Mutating a minibinder against a zinc finger CGNR domain-containing protein

The target is a zinc finger CGNR domain-containing protein from Actinomycetes.

Target sequence: MSEPSSRVPGDRRPLTGEPLSLDLLNTRWSDEAGVQDLLDSAEGLGVWLRAAGLGAEAVADEATLAAVRETRDLLLDLVDTGSETARAGLNRVLAHGAVRQELGPEGPRTRPEVDEAAWLPAWLAAADYLRLLTEAPDRVKRCAAHPRCVLHFHDTTKNGTRRWCSMAACGNRAKAARHYERSRGAARPGA

Starting binder, the first parent: MVVMTERDIRKLPEGYSIIEALAGWFYVDAVAARLGPRSRRVRRLRRLARRALDAANERRRRRNQ

Structure prediction before any mutation:
């Protein structure tokens, strides 16, 4: 099985490849031009669906866009604050689908199902979030450069020590800032 | 929609897409509901499904960076 080209045209996100629930959160990011949002249009939804490997599974129409945006907001609230309203909302998203067991010609198998096609990507992202909580809830992290950076990641390091969405971007920036502050404190001998 | 069996999970190649790997994870959840999460079979299937998910996510991460 071969993947198509490594970068999906139109996917300008600074962080991709995180688990599906966090990949959805990372469709919004901040840069020098302000807040960017891949999901501000059905076209941007199409880019995300292809990048997430869901292009053959879902259609980038307005109903799907609404479902995915609502779910992104709920997941963000859950990860950052854990509000009761967001929990109840996520349960409403989860109610659109289930994992069905069936007996096929080659034996038992499972099939994820949703009651409306528009909810499939949202339901998968919500279910992936439950998977992350089951595995290690303390490994779902907000980039330490918050609020300047709004990205989230799944920390797969052995000791849970990842602090930034990427060392090449936010990590190096934070280290340079800390070094500068130490240099200012140490470099005041003539004051 | 991707349909996964236990046989598929035991043969998970590292080339599985993210949705295929998630379907495998959901399958293991169904097995765990019957046998308990500490069952040796469930633990083994869980490790394999996790490897597939981690590999799929890492491939997407590397492609972007």
């Amino acid at each position: 099985m071969s993947e198509p080209s490594s970068r999906v045209p139109g996917d300008r996100r600074p962080l991709t490849g995180e688990p599906l629930s966090l990949d959805l959160l990372n469709t919004r990011w901040s840069d020098e031009a302000g807040v960017q949002d891949l999901l501000d249009s059905a076209e941007g939804l199409g880019v995300w669906l292809r990048a997430a490997g869901l292009g053959a599974e879902a259609v980038a129409d307005e109903a799907t866009l609404a479902a995915v945006r609502e779910t992104r907001d709920l997941l963000l609230d859950l990860v950052d604050t854990g509000s009761e309203t967001a929990r109840a909302g996520l349960n409403r998203v989860l109610a659109h689908g289930a994992v069905r067991q069936e007996l096929g010609p080659e034996g038992p198998r499972t099939r994820p199902e949703v009651d409306e096609a528009a909810w499939l990507p949202a339901w998968l992202a919500a279910a992936d979030y439950l998977r992350l909580l089951t595995e290690a809830p303390d490994r779902v992290k907000r980039c330490a450069a918050h609020p300047r950076c709004v990205l989230h990641f799944h920390d797969t390091t052995k000791n849970g020590t990842r602090r930034w969405c990427s060392m090449a971007a936010c990590g190096n920036r934070a280290k340079a800032a800390r070094h500068y502050e130490r240099s200012r404190g140490a470099a005041r001998p003539g004051a | 929609m991707v349909v996964m069996t236990e046989r598929d999970i035991r043969k998970l190649p590292e080339g599985y897409s993210i949705i295929e790997a998630l379907a495998g994870w959901f399958y293991v959840d169904a097995v765990a509901a019957r046998l308990g999460p500490r069952s040796r079979r469930v633990r083994r299937l869980r490790r394999l499904a996790r490897r597939a998910l981690d590999a799929a996510n890492e491939r997407r991460r590397r492609r972007n960076q």

Every structure and effect on binding described here comes from computation rather than experiment.

The binder's Tyr27 rests on target Thr110, while its Arg60 touches target Gly17, hydrogen-bonds to the Glu18 backbone and pairs with Asp23. Could Tyr27→Asn/Arg60→Thr give a tighter predicted hold?

Prediction: No, a looser hold. The candidate cannot be placed reliably on the target. Both shorter side chains may give up useful contacts, but their effects cannot be separated.

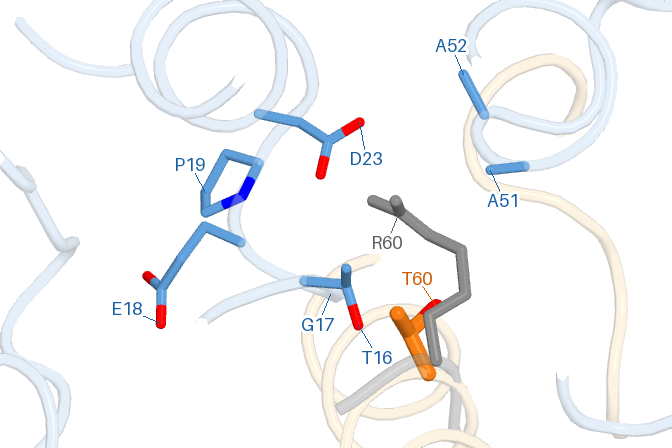
Arg60→Thr laid onto the parent's pose, with the old side chain gray, the new one orange, and target residues including Gly17, Glu18 and Asp23 blue. Throughout, dashed lines are the polar contacts of just the one model drawn; the description keeps to bonds found in a majority of the models.

Binder Glu20 has no steady partner, Leu53 lies against target Arg131, and Arg60 pairs with target Asp23. What verdict describes the expected binding consequence of Glu20→Arg/Leu53→Arg/Arg60→Asn?

Prediction: Decline. No dependable pose emerges. A positive charge beside target Arg131 and the loss of a salt bridge are both plausible causes.

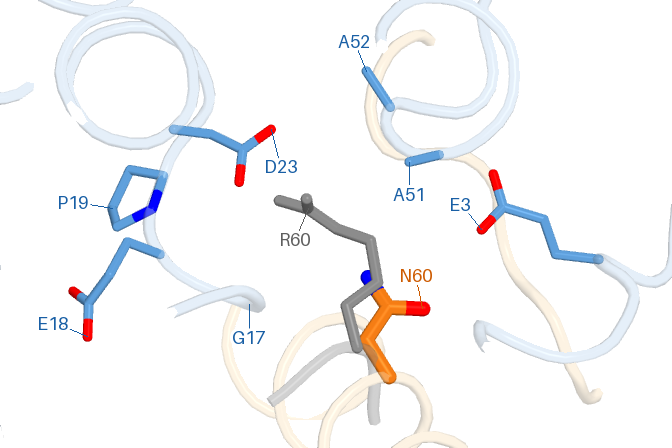
Arg60→Asn near target Gly17, Glu18 and Asp23.

The binder's loop residue Gly15 makes no lasting contact, and Ile18 in its second helix grazes target Ala52 and Gly53. Is modelled binding lower or higher after Gly15→Tyr/Ile18→Phe?

Prediction: Lower. The binding geometry is uncertain, so crowding by the rings or lost loop flexibility can only be guessed at.

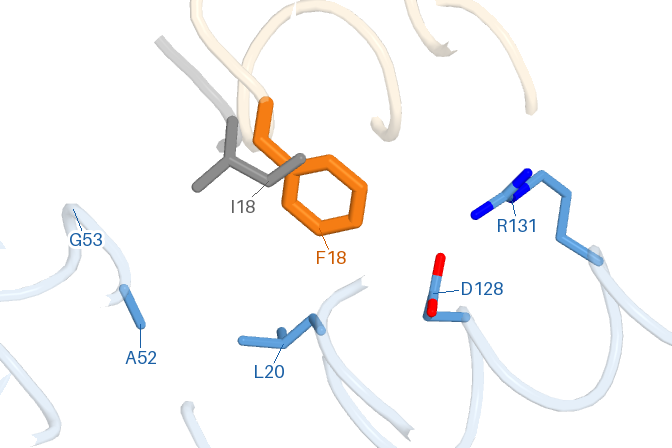
Ile18→Phe near target Leu20, Ala52 and Gly53.

In the binder's third helix, Arg50 forms a salt bridge with target Glu135, and Asn57 touches target Pro19. Is Arg50→Asp/Asn57→Gly predicted to strengthen or weaken binding?

Prediction: To weaken it. There is no trustworthy pose, but aspartate could repel Glu135, and glycine could loosen the helix.

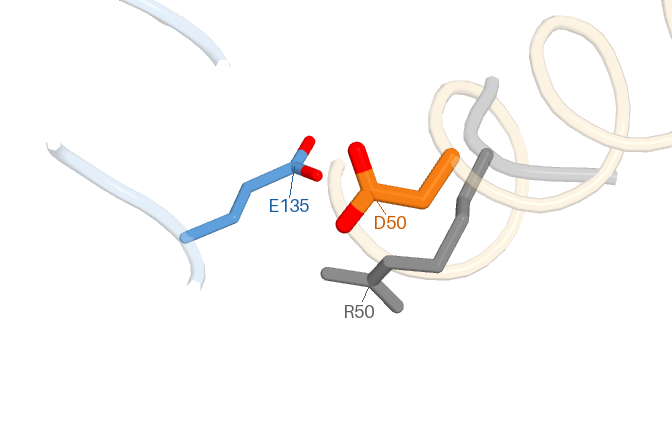
Arg50→Asp beside target Glu135.

Binder Arg7 pairs with target Glu106, while binder Phe26 nestles among target Val99, Pro112, Trp123 and Ala127. If Arg7→Gln/Phe26→Asn were made, would predicted binding suffer?

Prediction: Yes, it would suffer. The complex is poorly defined. A small polar residue seems ill suited to that hydrophobic pocket, although Phe26→Asn is not tested alone.

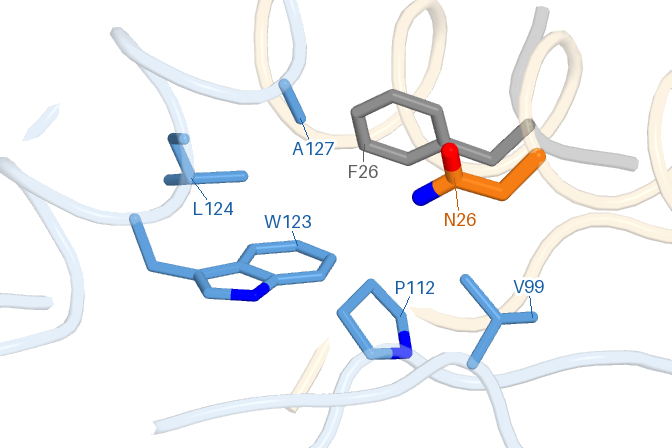
Phe26→Asn among target Val99, Pro112, Trp123, Leu124 and Ala127.

Binder Asn57 sits against target Pro19. True or false: Asn57→Met strengthens computed binding?

Prediction: False; binding gets weaker. Methionine might seem a good partner for proline, and without a reliable pose, contacts cannot explain the result.

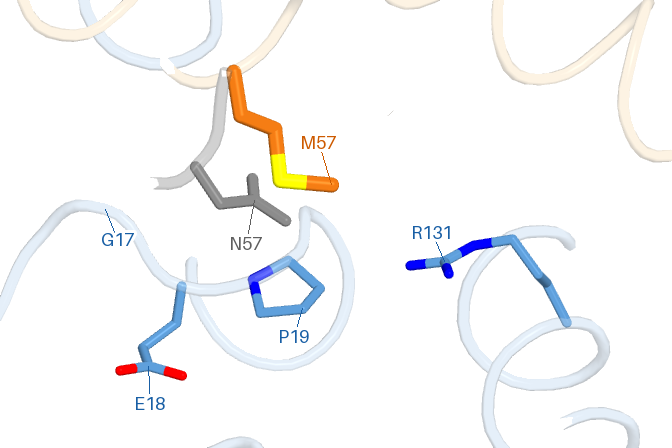
Asn57→Met near target Glu18, Pro19 and Arg131.

Val31, in the binder's second helix, has no steady contact with the target. Could Val31→Ala tighten the modelled hold?

Prediction: Yes, a far tighter hold, and this candidate becomes the parent. Ala31 has no steady contact either. Binder Tyr27 now reaches target Arg109, while binder Arg50 loses its packing against Glu135 but keeps the salt bridge. The benefit appears indirect, perhaps because a smaller side chain that favors helices lets this one settle better.

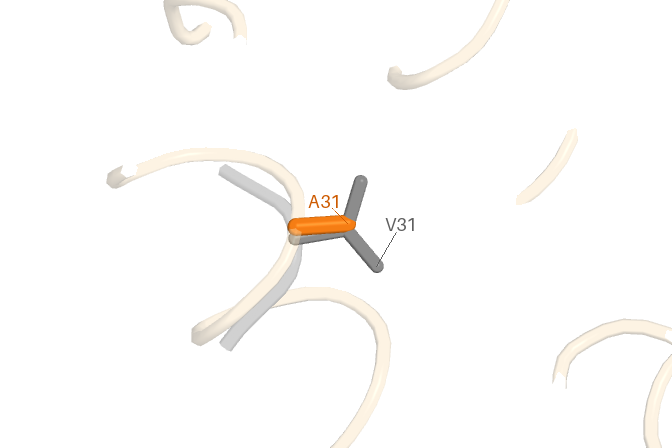
Val31→Ala, with no target residue close enough to be drawn.

Binder Arg7 pairs with target Glu106, and binder Ile18 now lies against target Gly53 and Leu54. What is the expected effect of Arg7→Asn/Ile18→Arg on binding?

Prediction: Decline, and a large one. Asn7 loses Glu106. Arg18 pairs with target Asp23, while binder Arg60 loses its contacts with Gly17, Glu18 and Asp23. The new arginine may displace Arg60, while also sacrificing isoleucine's nonpolar packing.

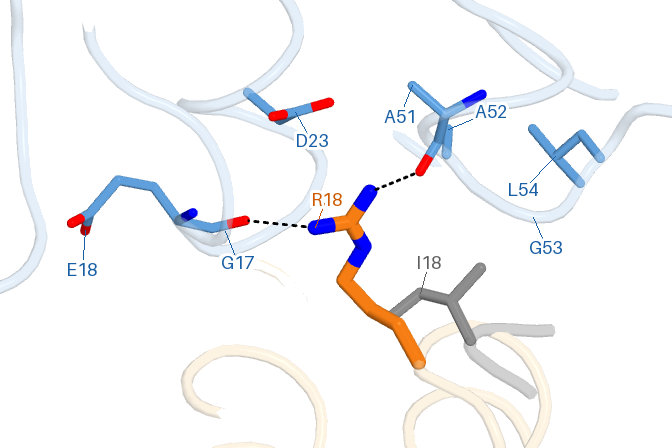
Ile18→Arg near target Asp23, Gly53 and Leu54.

Binder Ile19 touches target Glu57 and Leu124. In the binder's tail, Arg63 contacts target Ser6, Arg7, Arg50 and Ala51, and Asn64 contacts target Ser6 and Thr16. Is computed binding lower or higher after Ile19→Leu/Arg63→Ala/Asn64→Trp?

Prediction: Higher, and all three mutations pass into the parent. Leu19 keeps the same partners, while Ala63 and Trp64 make no steady contact. Leucine may fit better, but the contacts do not explain the gain.

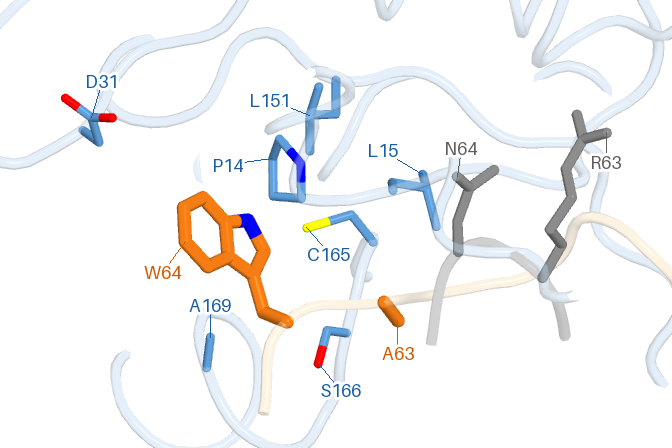
Arg63→Ala/Asn64→Trp, with the earlier binder laid onto the new pose, near target Pro14, Leu15 and Ser166.

Binder Arg50 still pairs with target Glu135, and Trp64 has no regular partner. Is Arg50→Gln/Trp64→Asn predicted to strengthen or weaken binding?

Prediction: To weaken it. Gln50 only brushes target Arg131 and Glu135, and binder Leu22 loses target Leu124. Asn64 hydrogen-bonds to target Arg7 and touches Thr16, which may be too little to offset the missing salt bridge.

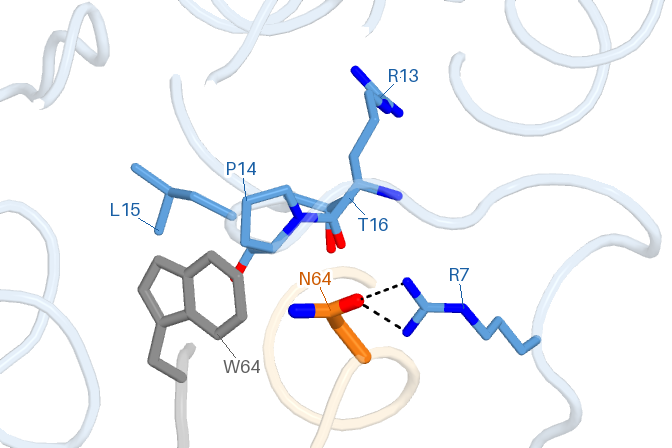
Trp64→Asn, with the earlier binder laid onto the new pose, near target Arg7 and Thr16.

Leu22, in the binder's second helix, lies against target Leu124 and Asp128. Would modelled binding suffer with Leu22→His?

Prediction: Yes, it would. His22 keeps Asp128 but loses Leu124, suggesting that this site needs hydrophobic packing more than a polar partner for the aspartate.

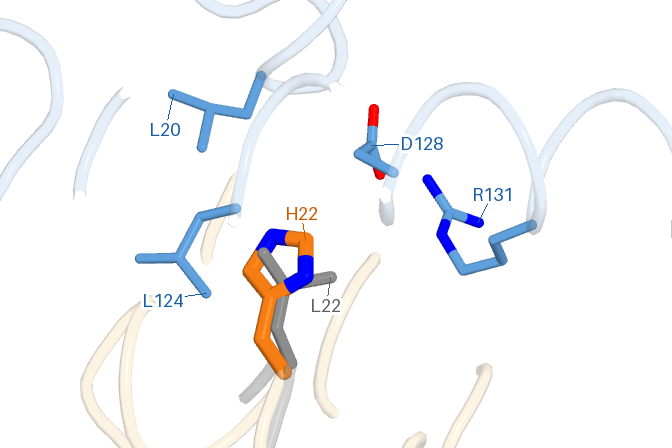
Leu22→His near target Leu124 and Asp128.

Binder Trp25 rests on target Arg131 and Glu135, while Trp64 remains unengaged. True or false: Trp25→Ser/Trp64→Asn strengthens predicted binding?

Prediction: False; binding gets much weaker. Ser25 scarcely reaches Arg131, although Asn64 hydrogen-bonds to target Thr16 and the Pro14 backbone. Losing the broad indole ring is the likelier cause, but this pair does not isolate it.

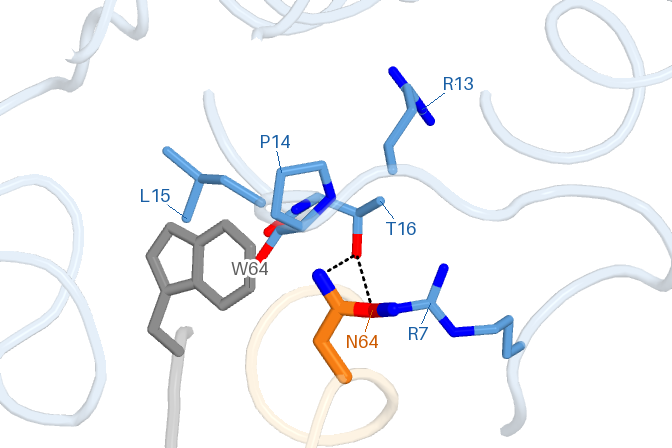
Trp64→Asn, with the earlier binder laid onto the new pose, near target Pro14 and Thr16.

Neither Arg62 nor Trp64 in the binder's tail has a steady target partner. Could Arg62→Tyr/Trp64→Asn give a tighter computed hold?

Prediction: Yes, a tighter hold, making this the parent. Tyr62 lies against target Ser6, Arg7, Asp11 and Thr16, and hydrogen-bonds to Asp11, the Val8 backbone and, through its own backbone, Thr16. Binder Arg61 and Gln65 gain contacts nearby, whereas Asn64 just grazes target Ala168. Tyrosine, offering both a ring and a hydroxyl, probably helps anchor the tail, though it is not tested alone.

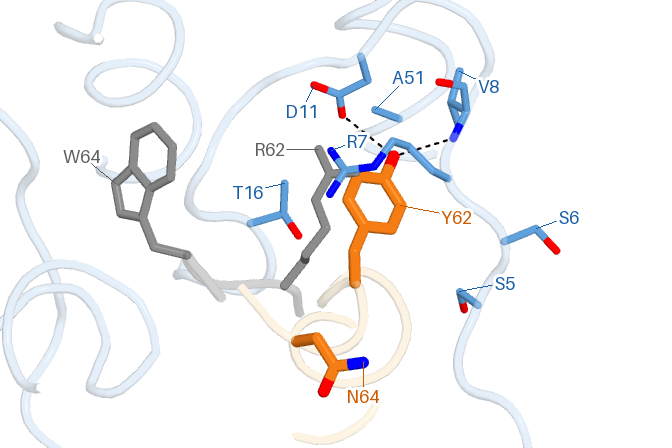
Arg62→Tyr/Trp64→Asn near target Ser6, Arg7, Val8, Asp11 and Thr16.

Arg34, in the binder's second helix, hydrogen-bonds to target Gln101 and touches Pro108. Is expected binding lower or higher after Arg34→Phe?

Prediction: Much lower. Phe34 keeps neither contact, and binder Tyr27 and Ala30 lose target Arg109 and Gln101 respectively, though binder Leu19 gains Pro112. A long hydrogen-bond donor seems to secure this end of the helix.

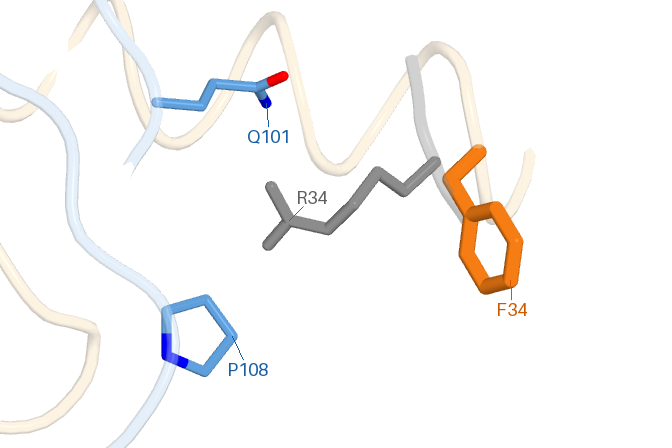
Arg34→Phe beside target Gln101 and Pro108.

Arg7, in the binder's first helix, forms a salt bridge with target Glu106. Is Arg7→Gly predicted to strengthen or weaken binding?

Prediction: Neither; binding stays about the same, and the parent is retained. The bridge disappears, so it probably contributes little. This points toward Phe26→Asn and Ile18→Arg as the costly mutations in the earlier pairs involving binder Arg7.

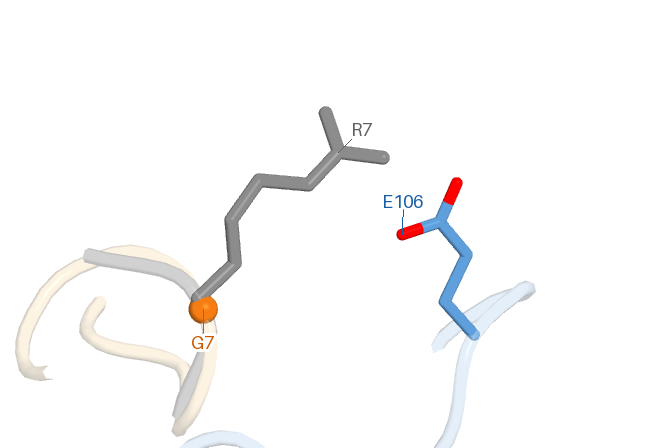
Arg7→Gly beside target Glu106.

Trp25, in the binder's second helix, spans target Arg131 and Glu135. If Trp25→Lys were made, would computed binding suffer?

Prediction: Yes, greatly. Lys25 touches Arg131 but does not pair with Glu135. Binder Arg50 loses its salt bridge, and Arg34 and Arg61 each lose a hydrogen bond, although Gln65 gains some. Together with the serine candidate, this suggests that these charged target residues offer a packing surface suited to a broad ring.

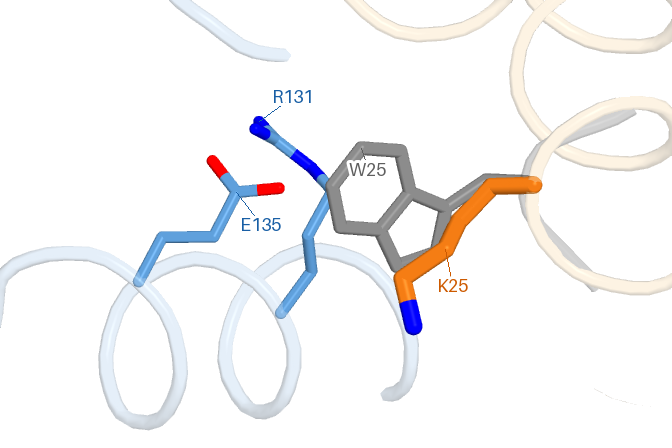
Trp25→Lys beside target Arg131 and Glu135.

Binder Tyr27 rests on target Arg109 and Thr110. Binder Arg61 hydrogen-bonds to the target backbone at Thr16 and Gly17 and pairs with Glu18, despite lying near target Arg162. True or false: Tyr27→Trp/Arg61→His strengthens modelled binding?

Prediction: False; binding gets far weaker. Trp27 keeps both partners and adds a hydrogen bond to the target's Pro108 backbone, but His61 only skims the target loop. Binder Arg60 regains Glu18 and Asp23, while binder Ile18 and Arg34 lose packing. The loss of Arg61's network is a likely cause, though the bulkier Trp27 may share responsibility.

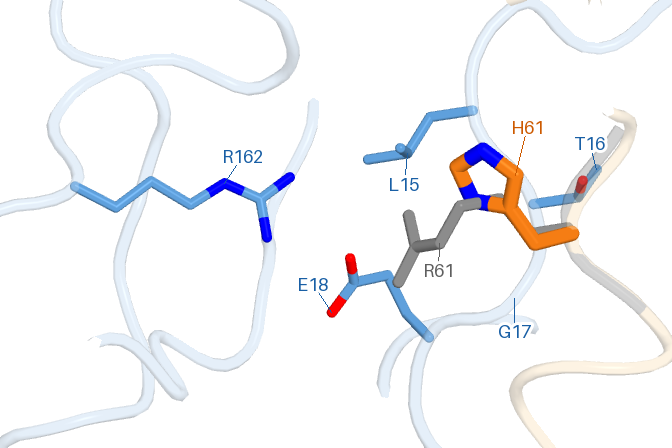
Arg61→His near target Thr16, Gly17, Glu18 and Arg162.

The best design carries Ile19→Leu/Val31→Ala/Arg62→Tyr/Arg63→Ala, with position 64 back to asparagine, and is predicted to bind far better than the starting binder.

Final sequence: MVVMTERDIRKLPEGYSILEALAGWFYVDAAAARLGPRSRRVRRLRRLARRALDAANERRRYANQ

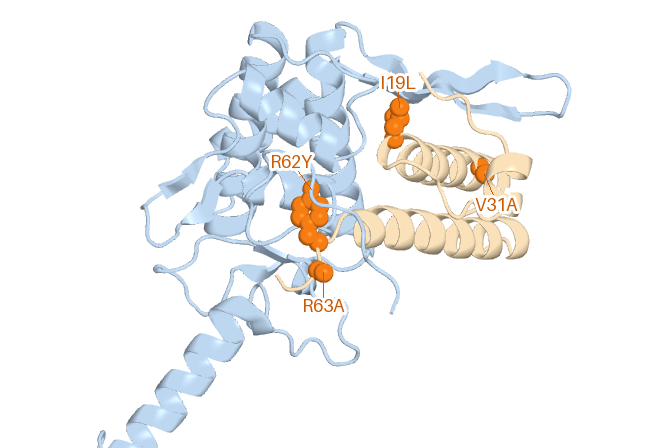
The final complex, with the target pale blue, the binder pale orange, and side chains that differ from the start as orange spheres.

The predictions favor a binder whose second helix presents a hydrophobic face: Phe26 in the pocket around target Trp123, leucines at 19 and 22 against target Leu124, Ile18 on target Leu20, and Trp25 across target Arg131 and Glu135. Tyr27 adds packing on target Arg109 and Thr110, and alanine is preferred to valine at 31, even without direct contact.

Around that face, they favor long polar side chains, with binder Arg34 reaching target Gln101, Arg50 reaching Glu135 and Arg61 reaching Glu18, plus a hydrogen-bonding ring at 62 near target Asp11. Single mutations support the choices at binder positions 22, 25, 31 and 34, and asparagine over methionine at 57; the rest are inferred from combined mutations and contacts. The predictions argue against shrinking or charging the hydrophobic face and against removing those three arginines, whereas the salt bridge from binder Arg7 appears dispensable.